Reshaping a nanobody's contacts around an N-terminal methionine

A methionine begins the chain of the target, the bacterial plasmid maintenance system killer protein, and several side chains of a 115-residue nanobody gather around it. Every structure and binding effect described here is inferred by computation rather than observed.

Target sequence: MIQSFRSKETAKIFEGRFSRKFPRDIQQRALNKLRLIASVTQLETLKVPPSNHLEALRGDRTGQHSIRINQQWRICFIWKDGNAHDAEIIDYH

Starting nanobody: QLQLVESGGGLVQAGGSMRLSCAASRNIGYLLVGWHRQAPGKQRELVAKILLNITNYADSVKGRFTISRDNTKNTVYLQMNSLKVEDTAVYYCAARDLVEREDYWGQGTQVTVSS

This is the structural model for those sequences.
Amino acid sequence: MIQSFRSKETAKIFEGRFSRKFPRDIQQRALNKLRLIASVTQLETLKVPPSNHLEALRGDRTGQHSIRINQQWRICFIWKDGNAHDAEIIDYH
Amino acid sequence: QLQLVESGGGLVQAGGSMRLSCAASRNIGYLLVGWHRQAPGKQRELVAKILLNITNYADSVKGRFTISRDNTKNTVYLQMNSLKVEDTAVYYCAARDLVEREDYWGQGTQVTVSS
Repeated sequence: MIQSFRSKETAKIFEGRFSRKFPRDIQQRALNKLRLIASVTQLETLKVPPSNHLEALRGDRTGQHSIRINQQWRICFIWKDGNAHDAEIIDYH
Repeated sequence: QLQLVESGGGLVQAGGSMRLSCAASRNIGYLLVGWHRQAPGKQRELVAKILLNITNYADSVKGRFTISRDNTKNTVYLQMNSLKVEDTAVYYCAARDLVEREDYWGQGTQVTVSS
């Protein structure tokens, strides 16, 4: 399950609502990825499909993981005890 | 602020069915809602939880209990079938606001299963 969102706009996407903060063309894919994160109980499950590019982050985001929405946009989250915390859609050039 | 009001508890024969309701005072779209129970002398345990249409269950209730939600009524339900004496407990509704990161609890409702 997802236990928290870092941003209100990410939570809007999860509800299936349109957000003016994000490009229109990523929002359905972002919703689908957020639902996937909410449905899994093991982090390793997010390695499928491989296009998720499940990654443990470094630097200022050490302790976080990400999966890709597309080439530019990602969802970042903390994984703890079978749950995602502080889920956030991020512009990642 | 969020208020949660449980209803539907009471006395039921083993093998019977009962439905609990948890009415929320506002929209439940951001809410992770769960049912917990506490039997006398035991620790409180998670029974089932729901976020949108994604559900999880404790192993002890899988196949017997179903959690569901009605967004038009801001209400979450626990349908309990094939009840056993060991299901006797106070059942609590709990909700987490995933944006504000706040937890809320109902007052509890007693469920008693007699043999």

Residues are numbered sequentially along each chain, without an antibody numbering scheme. The binder's Leu32, Lys49, Leu51 and Ile54 surround target Met1, while its CDR3 loop runs beside target Ile2 through Phe5. Each step mutates the current lead, the best design so far. Mutated residues always belong to the binder, and the residues they touch to the target.

The first step changes Asn53 to Asp in CDR2, and Leu98 to Val and Arg101 to Lys in CDR3. Asn53 has no lasting partner. Leu98 lies along target Ile2 through Phe5, with a backbone hydrogen bond to Phe5. Arg101 touches Ser4 and forms a salt bridge with Asp86, but sits near the positive Arg6. With these mutations, predicted binding improves, and the variant becomes the current lead. Asp53 gains a salt bridge to target Arg35, Val98 gives up only Ile2, and Lys101 keeps Ser4 and Asp86 without approaching Arg6. Better charge matching may explain the gain, though the step singles out no one mutation.

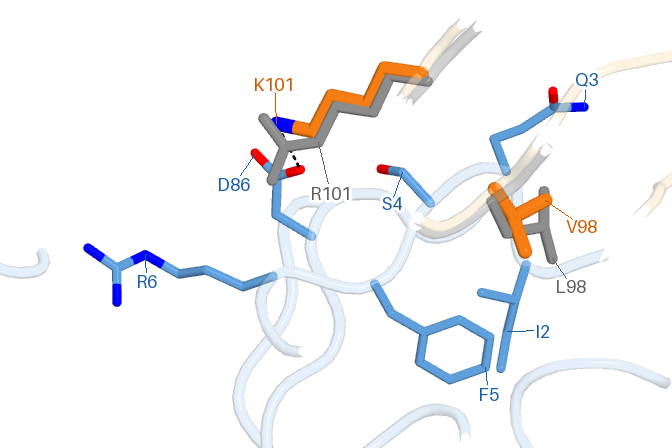
Leu98 to Val and Arg101 to Lys, with old side chains gray, new ones orange, and target Ile2 through Arg6 and Asp86 blue. The close-ups each come from a single predicted structure, whose polar contacts are dashed; the text counts only contacts that most of the models share.

The next step changes Tyr30 to His in CDR1, Leu52 to Phe in CDR2 and Val99 to Leu in CDR3. Tyr30 rests on target Ala11 and Glu15 and hydrogen bonds to Arg17, Leu52 meets Phe14 and Glu15, and Val99 touches Lys8. Where these mutations are made, modelled affinity is about the same, and the lead stays. His30 only grazes Glu15, Phe52 keeps the same partners, and Leu99 adds Ala11, so losses and gains may cancel.

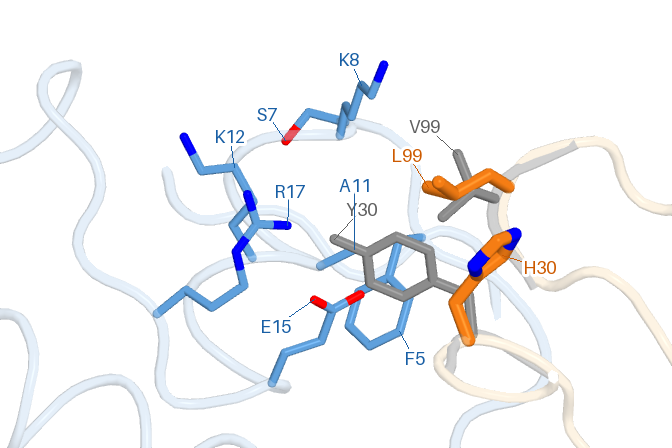
Tyr30 to His and Val99 to Leu beside target Lys8, Ala11, Glu15 and Arg17.

Thr55 to Tyr alters a CDR2 residue that just brushes target Met1. Once it is made, the binder is expected to grip far more loosely than the current lead. No reliable bound structure emerges, but a large ring may not fit at the edge of the cluster around Met1.

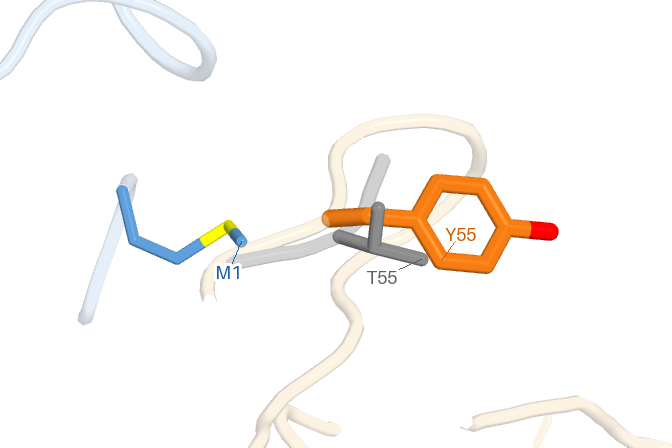
Thr55 to Tyr, laid onto the lead's pose beside target Met1.

Gly29 to Ala, Leu51 to Tyr and Leu52 to Asp come together. Gly29, in CDR1, grazes target Glu15, Leu51 nestles against Met1, Ile2 and Phe14, and Leu52 meets Phe14 and Glu15. This set is predicted to underperform the lead by a wide margin, and its placement is uncertain. Polar groups on a greasy patch, or an acid near Glu15, could be responsible.

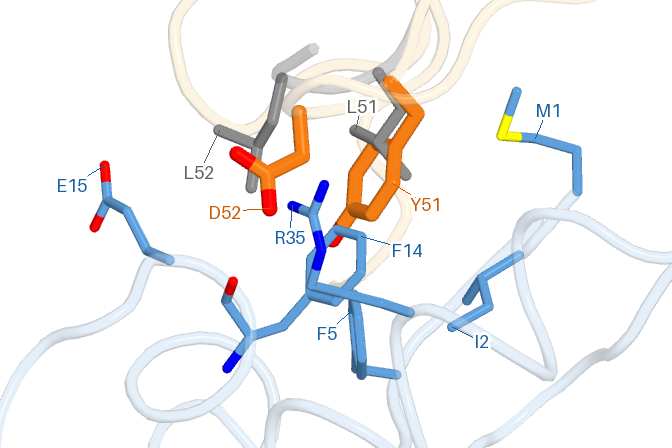
Leu51 to Tyr and Leu52 to Asp, laid onto the lead's pose near target Met1, Ile2, Phe14 and Glu15.

Another step combines Gly29 to Arg, Leu51 to Glu and Ile54 to Leu. Gly29 borders target Glu15, while Leu51 and Ile54 share Met1 and Phe14, with Ile54 also reaching Arg35 and Ala38 on a helix. For this combination, computed binding suffers greatly. The new contacts cannot be assigned, although burying glutamate's charge among nonpolar side chains would probably be costly.

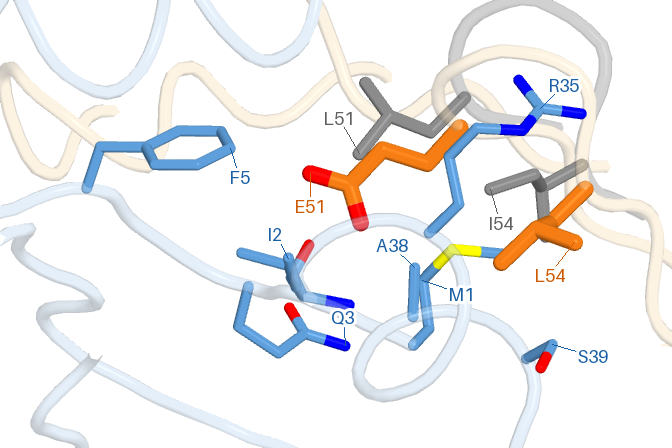
Ile54 to Leu and Leu51 to Glu, laid onto the lead's pose near target Met1, Ile2, Arg35 and Ala38.

Leu32 to Ile reshapes a CDR1 side chain that touches target Met1 and Gln3. With this mutation, predicted binding weakens sharply. Ile32 keeps Gln3 but loses Met1, and binder Lys49 loses its hydrogen bond to target Asn83, though binder Tyr30 gains a backbone hydrogen bond to Glu15. Isoleucine is the same size as leucine but branches nearer the backbone, so shape appears to matter here.

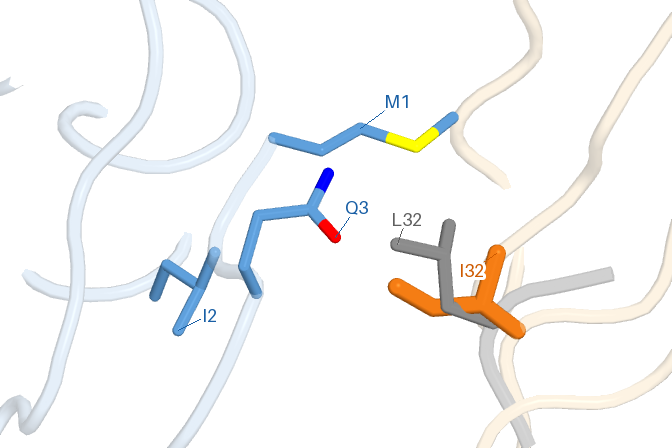
Leu32 to Ile beside target Met1, Ile2 and Gln3.

Next come Tyr30 to Trp, Asp53 to Gly and Val98 to Pro. Tyr30 contacts target Ala11, Glu15 and Arg17, Asp53 pairs with Arg35, and Val98 follows Gln3 through Phe5. Where these mutations are made, modelled affinity falls steeply, leaving no trustworthy pose. Glycine cannot form a salt bridge, and proline restricts the backbone and lacks an amide hydrogen, which may disturb the pairing with Phe5.

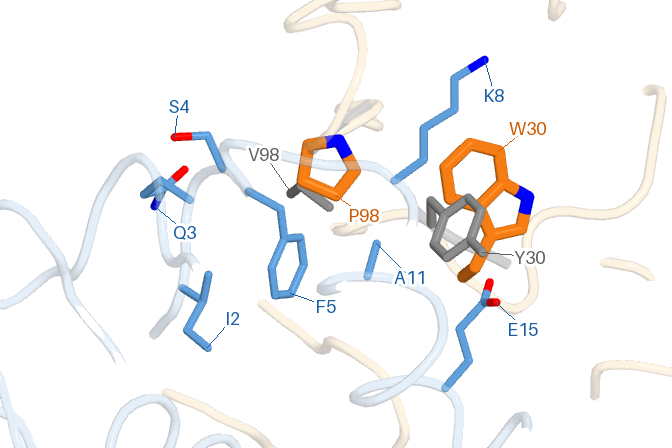
Val98 to Pro and Tyr30 to Trp near target Gln3, Ser4, Phe5, Ala11 and Glu15.

Within CDR3, one step changes Val98 to Ser, Val99 to Met and Lys101 to Ser. The valines cover target Gln3 through Phe5 and Lys8, while Lys101 meets Ser4 and Asp86. Once these are replaced, the binder is expected to hold far more loosely than the lead. Its position is unresolved, but serines would plausibly sacrifice both nonpolar packing and the salt bridge.

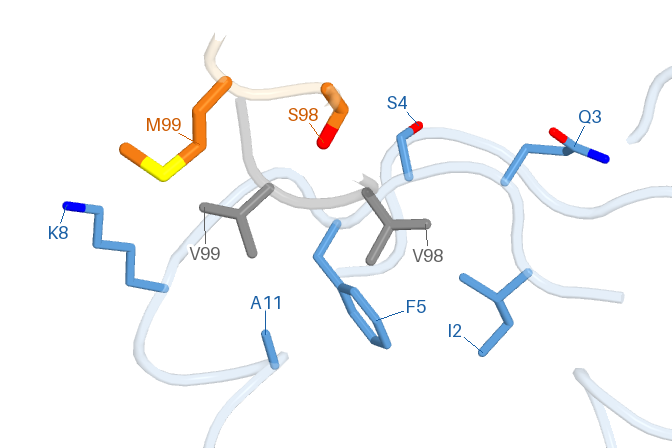
Val98 to Ser and Val99 to Met, laid onto the lead's pose near target Gln3, Ser4, Phe5 and Lys8.

Asp53 to Glu lengthens the acid that pairs with target Arg35. The variant is predicted to rank far below the current lead and cannot be placed with confidence. Since the charge is unchanged, the likely issue is reach or the local shape of the loop.

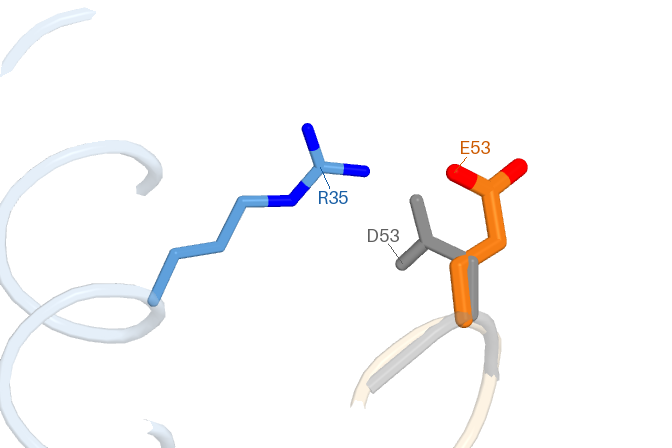
Asp53 to Glu beside target Arg35.

The following step makes Tyr30 to Glu, Ile54 to Thr and Val99 to Phe. Tyr30 faces target Ala11, Glu15 and Arg17, Ile54 spans Met1, Phe14, Arg35 and Ala38, and Val99 leans on Lys8. Here computed binding suffers heavily, with no dependable picture of the contacts. Repulsion from Glu15, less nonpolar surface at position 54 and crowding at position 99 are all possible causes.

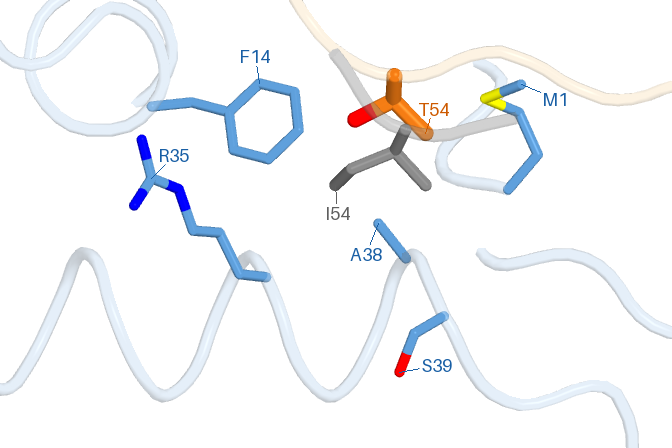
Ile54 to Thr among target Met1, Phe14, Arg35, Ala38 and Ser39.

Leu51 to Phe enlarges the side chain lying against target Met1, Ile2 and Phe14. With this mutation, predicted binding weakens greatly. The ring keeps Met1 and Phe14 but trades Ile2 for Phe5. Both residues are hydrophobic, which suggests that the space suits leucine's size and shape.

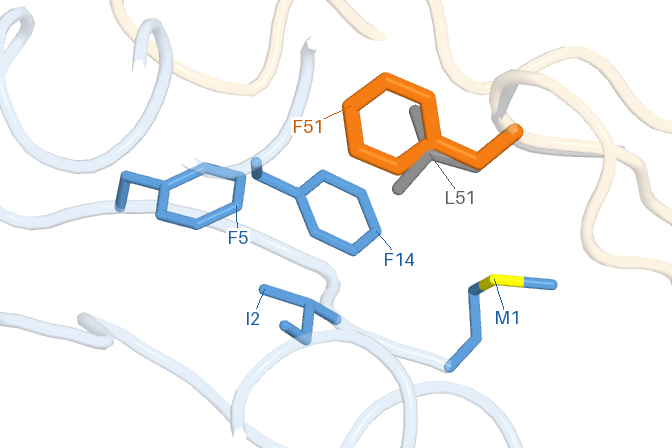
Leu51 to Phe among target Met1, Ile2, Phe5 and Phe14.

Val99 to Thr swaps a methyl group for a hydroxyl on the residue touching target Lys8. Where it is made, modelled affinity drops a long way, and the bound arrangement is unclear. Lysine's stem is nonpolar and may prefer a nonpolar neighbour, consistent with leucine being tolerated here in an earlier combination.

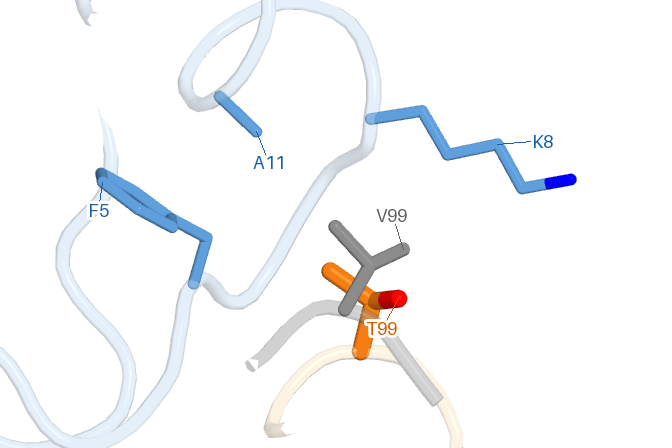
Val99 to Thr, laid onto the lead's pose near target Phe5, Lys8 and Ala11.

Lys101 to Arg restores the starting residue where lysine touches target Ser4 and pairs with Asp86. Once it is made, the binder is expected to grip more loosely than the current lead. Arginine keeps both contacts and adds a hydrogen bond to the backbone of Phe5, so the contacts do not explain the preference for lysine.

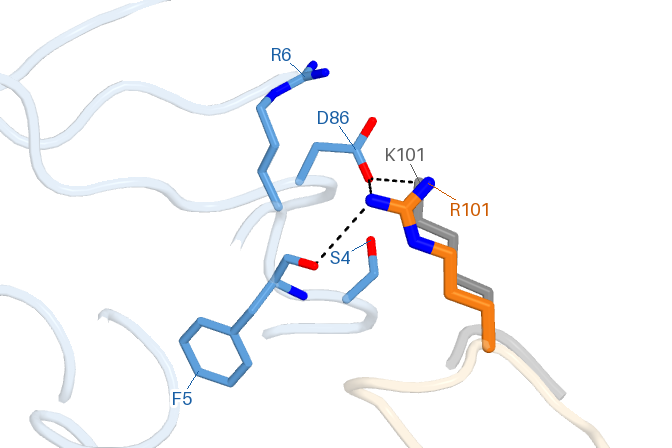
Lys101 to Arg beside target Ser4, Phe5, Arg6 and Asp86.

Leu32 to Trp, Leu51 to Asp and Leu52 to His replace side chains that together cover target Met1, Ile2, Gln3, Phe14 and Glu15. This set is predicted to fall well short of the lead and yields no credible complex. Added bulk and polarity probably disrupt the hydrophobic patch, though their effects cannot be separated.

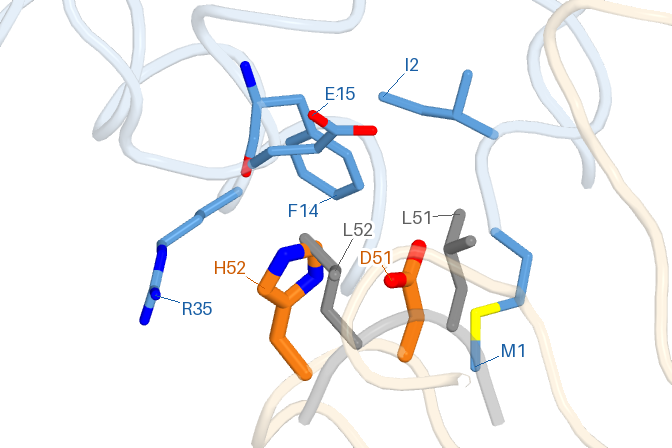
Leu52 to His and Leu51 to Asp near target Met1, Ile2, Phe14 and Glu15.

Leu32 to His puts a polar ring where leucine meets target Met1 and Gln3. In this case, computed binding suffers severely. The pose is uncertain, but a flat, polar side chain may fit poorly against the methionine.

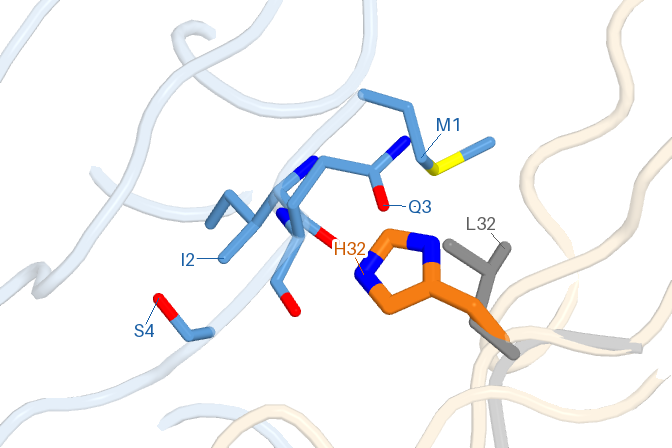
Leu32 to His, laid onto the lead's pose beside target Met1 through Ser4.

Leu32 to Phe offers the same partners, target Met1 and Gln3, a nonpolar ring. With it, predicted binding weakens just as clearly, by a large amount and without a settled pose. Taken with isoleucine and histidine, this suggests that the position needs leucine's shape as well as its hydrophobicity.

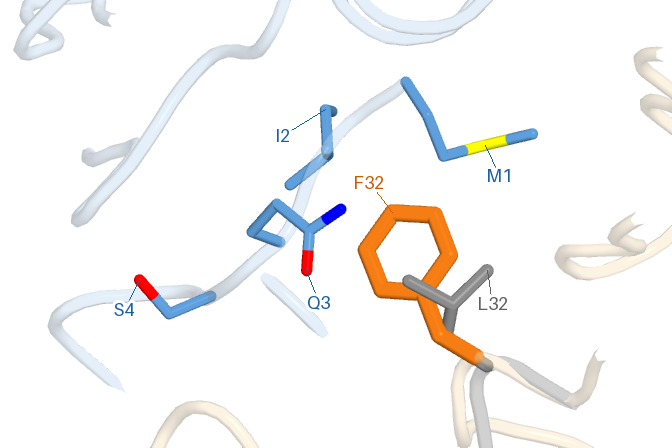
Leu32 to Phe, laid onto the lead's pose beside target Met1 through Ser4.

Leu31 to Met changes a CDR1 residue with no persistent target contact. Where it is made, modelled affinity climbs substantially, and the variant becomes the current lead. Met31 has no steady partner either. Elsewhere, binder Ile54 gains target Ser39 and binder Tyr30 leaves target Ala11. These shifts hardly explain so large a gain, which may come indirectly from how the loop sits.

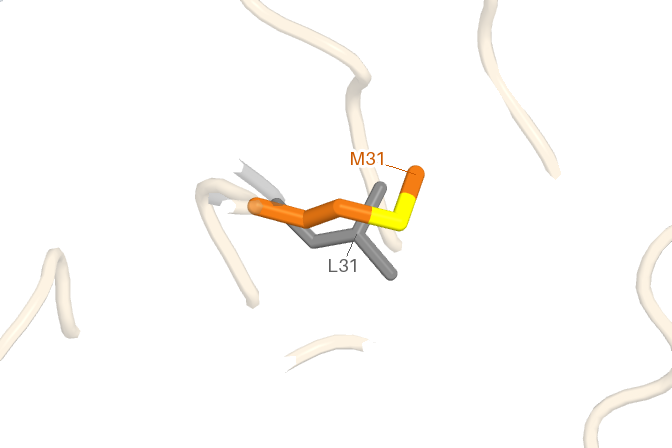
Leu31 to Met, with no target residue close enough to be drawn.

Tyr30 to Lys replaces a ring that now only skims target Glu15. Once it is made, the binder is expected to grip more tightly than the current lead, and it takes over that role. Lys30 lies against Glu15 and forms a salt bridge with it, while binder Leu52 loses touch with that glutamate. The new attraction seems to outweigh the nearness of the target's positive Arg17.

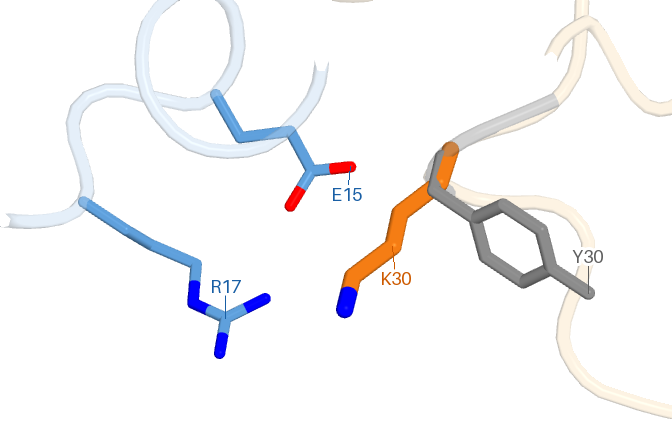
Tyr30 to Lys beside target Glu15 and Arg17.

Lys30 to Tyr, Val98 to Leu and Lys101 to Arg bring back starting residues. Lys30 pairs with target Glu15, Val98 touches Gln3 and Phe5, and Lys101 meets Ser4 and Asp86. This set is predicted to underperform the lead and is not kept. Leu98 and Arg101 retain those partners, but Tyr30 touches Glu15 without a salt bridge, and binder Leu32 and Ile54 lose target Gln3 and Phe14, respectively. The result agrees with the single mutations at positions 30 and 101, while leaving the effect at 98 unresolved.

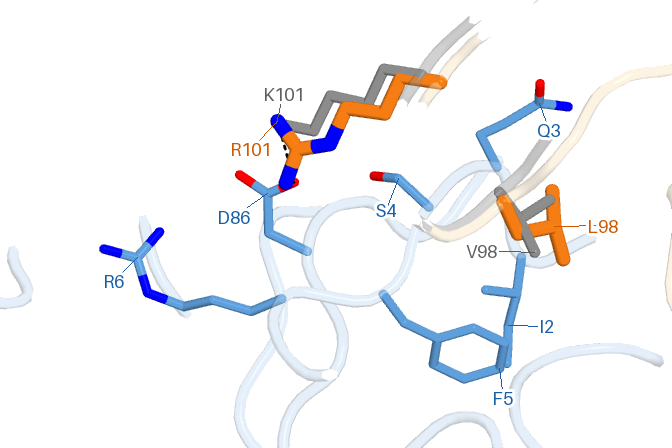
Val98 to Leu and Lys101 to Arg beside target Ile2 through Arg6 and Asp86.

The best design overall carries Tyr30 to Lys, Leu31 to Met, Asn53 to Asp, Leu98 to Val and Arg101 to Lys. It is predicted to bind far better than the starting nanobody, and its interface is modelled with confidence.

Final nanobody: QLQLVESGGGLVQAGGSMRLSCAASRNIGKMLVGWHRQAPGKQRELVAKILLDITNYADSVKGRFTISRDNTKNTVYLQMNSLKVEDTAVYYCAARDVVEKEDYWGQGTQVTVSS

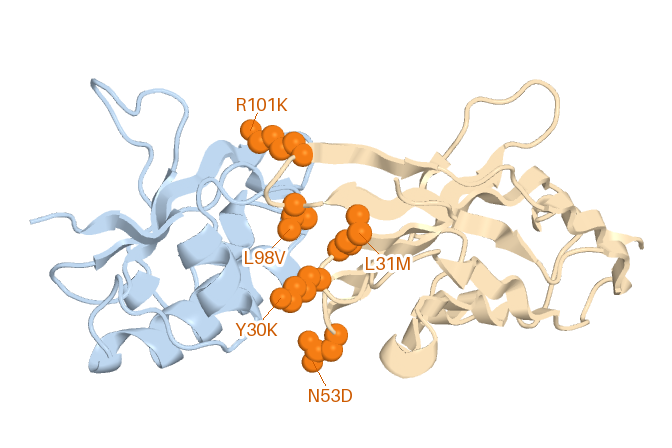
The whole final complex, with the target pale blue, the binder pale orange and side chains that differ from the start as orange spheres.

Against this target, the predictions favor a closely fitted aliphatic cluster over Met1 and Phe14, supplied by binder Leu32, Leu51, Leu52 and Ile54. Leucine is preferred at 32 and 51, whereas 52 accepts phenylalanine in one combination. In CDR3, they favor modest nonpolar side chains, with Val98 bonded backbone to backbone with target Phe5 and Val99 against target Lys8. Binder Lys49 and Arg96, neither of them varied, add hydrogen bonds to target Asn83 and the backbone of target Gln3.

Around that core, the predictions favor matched charges: binder Lys30 for target Glu15, binder Asp53 for target Arg35, and binder Lys101 for target Asp86. They also favor methionine at binder position 31, despite its lack of steady contact. They disfavor rings at 32, 51 and 55, threonine at 99, and combinations that put acids into the hydrophobic cluster. Even conservative swaps deserve caution, since isoleucine at 32, glutamate at 53 and arginine at 101 each lower predicted binding.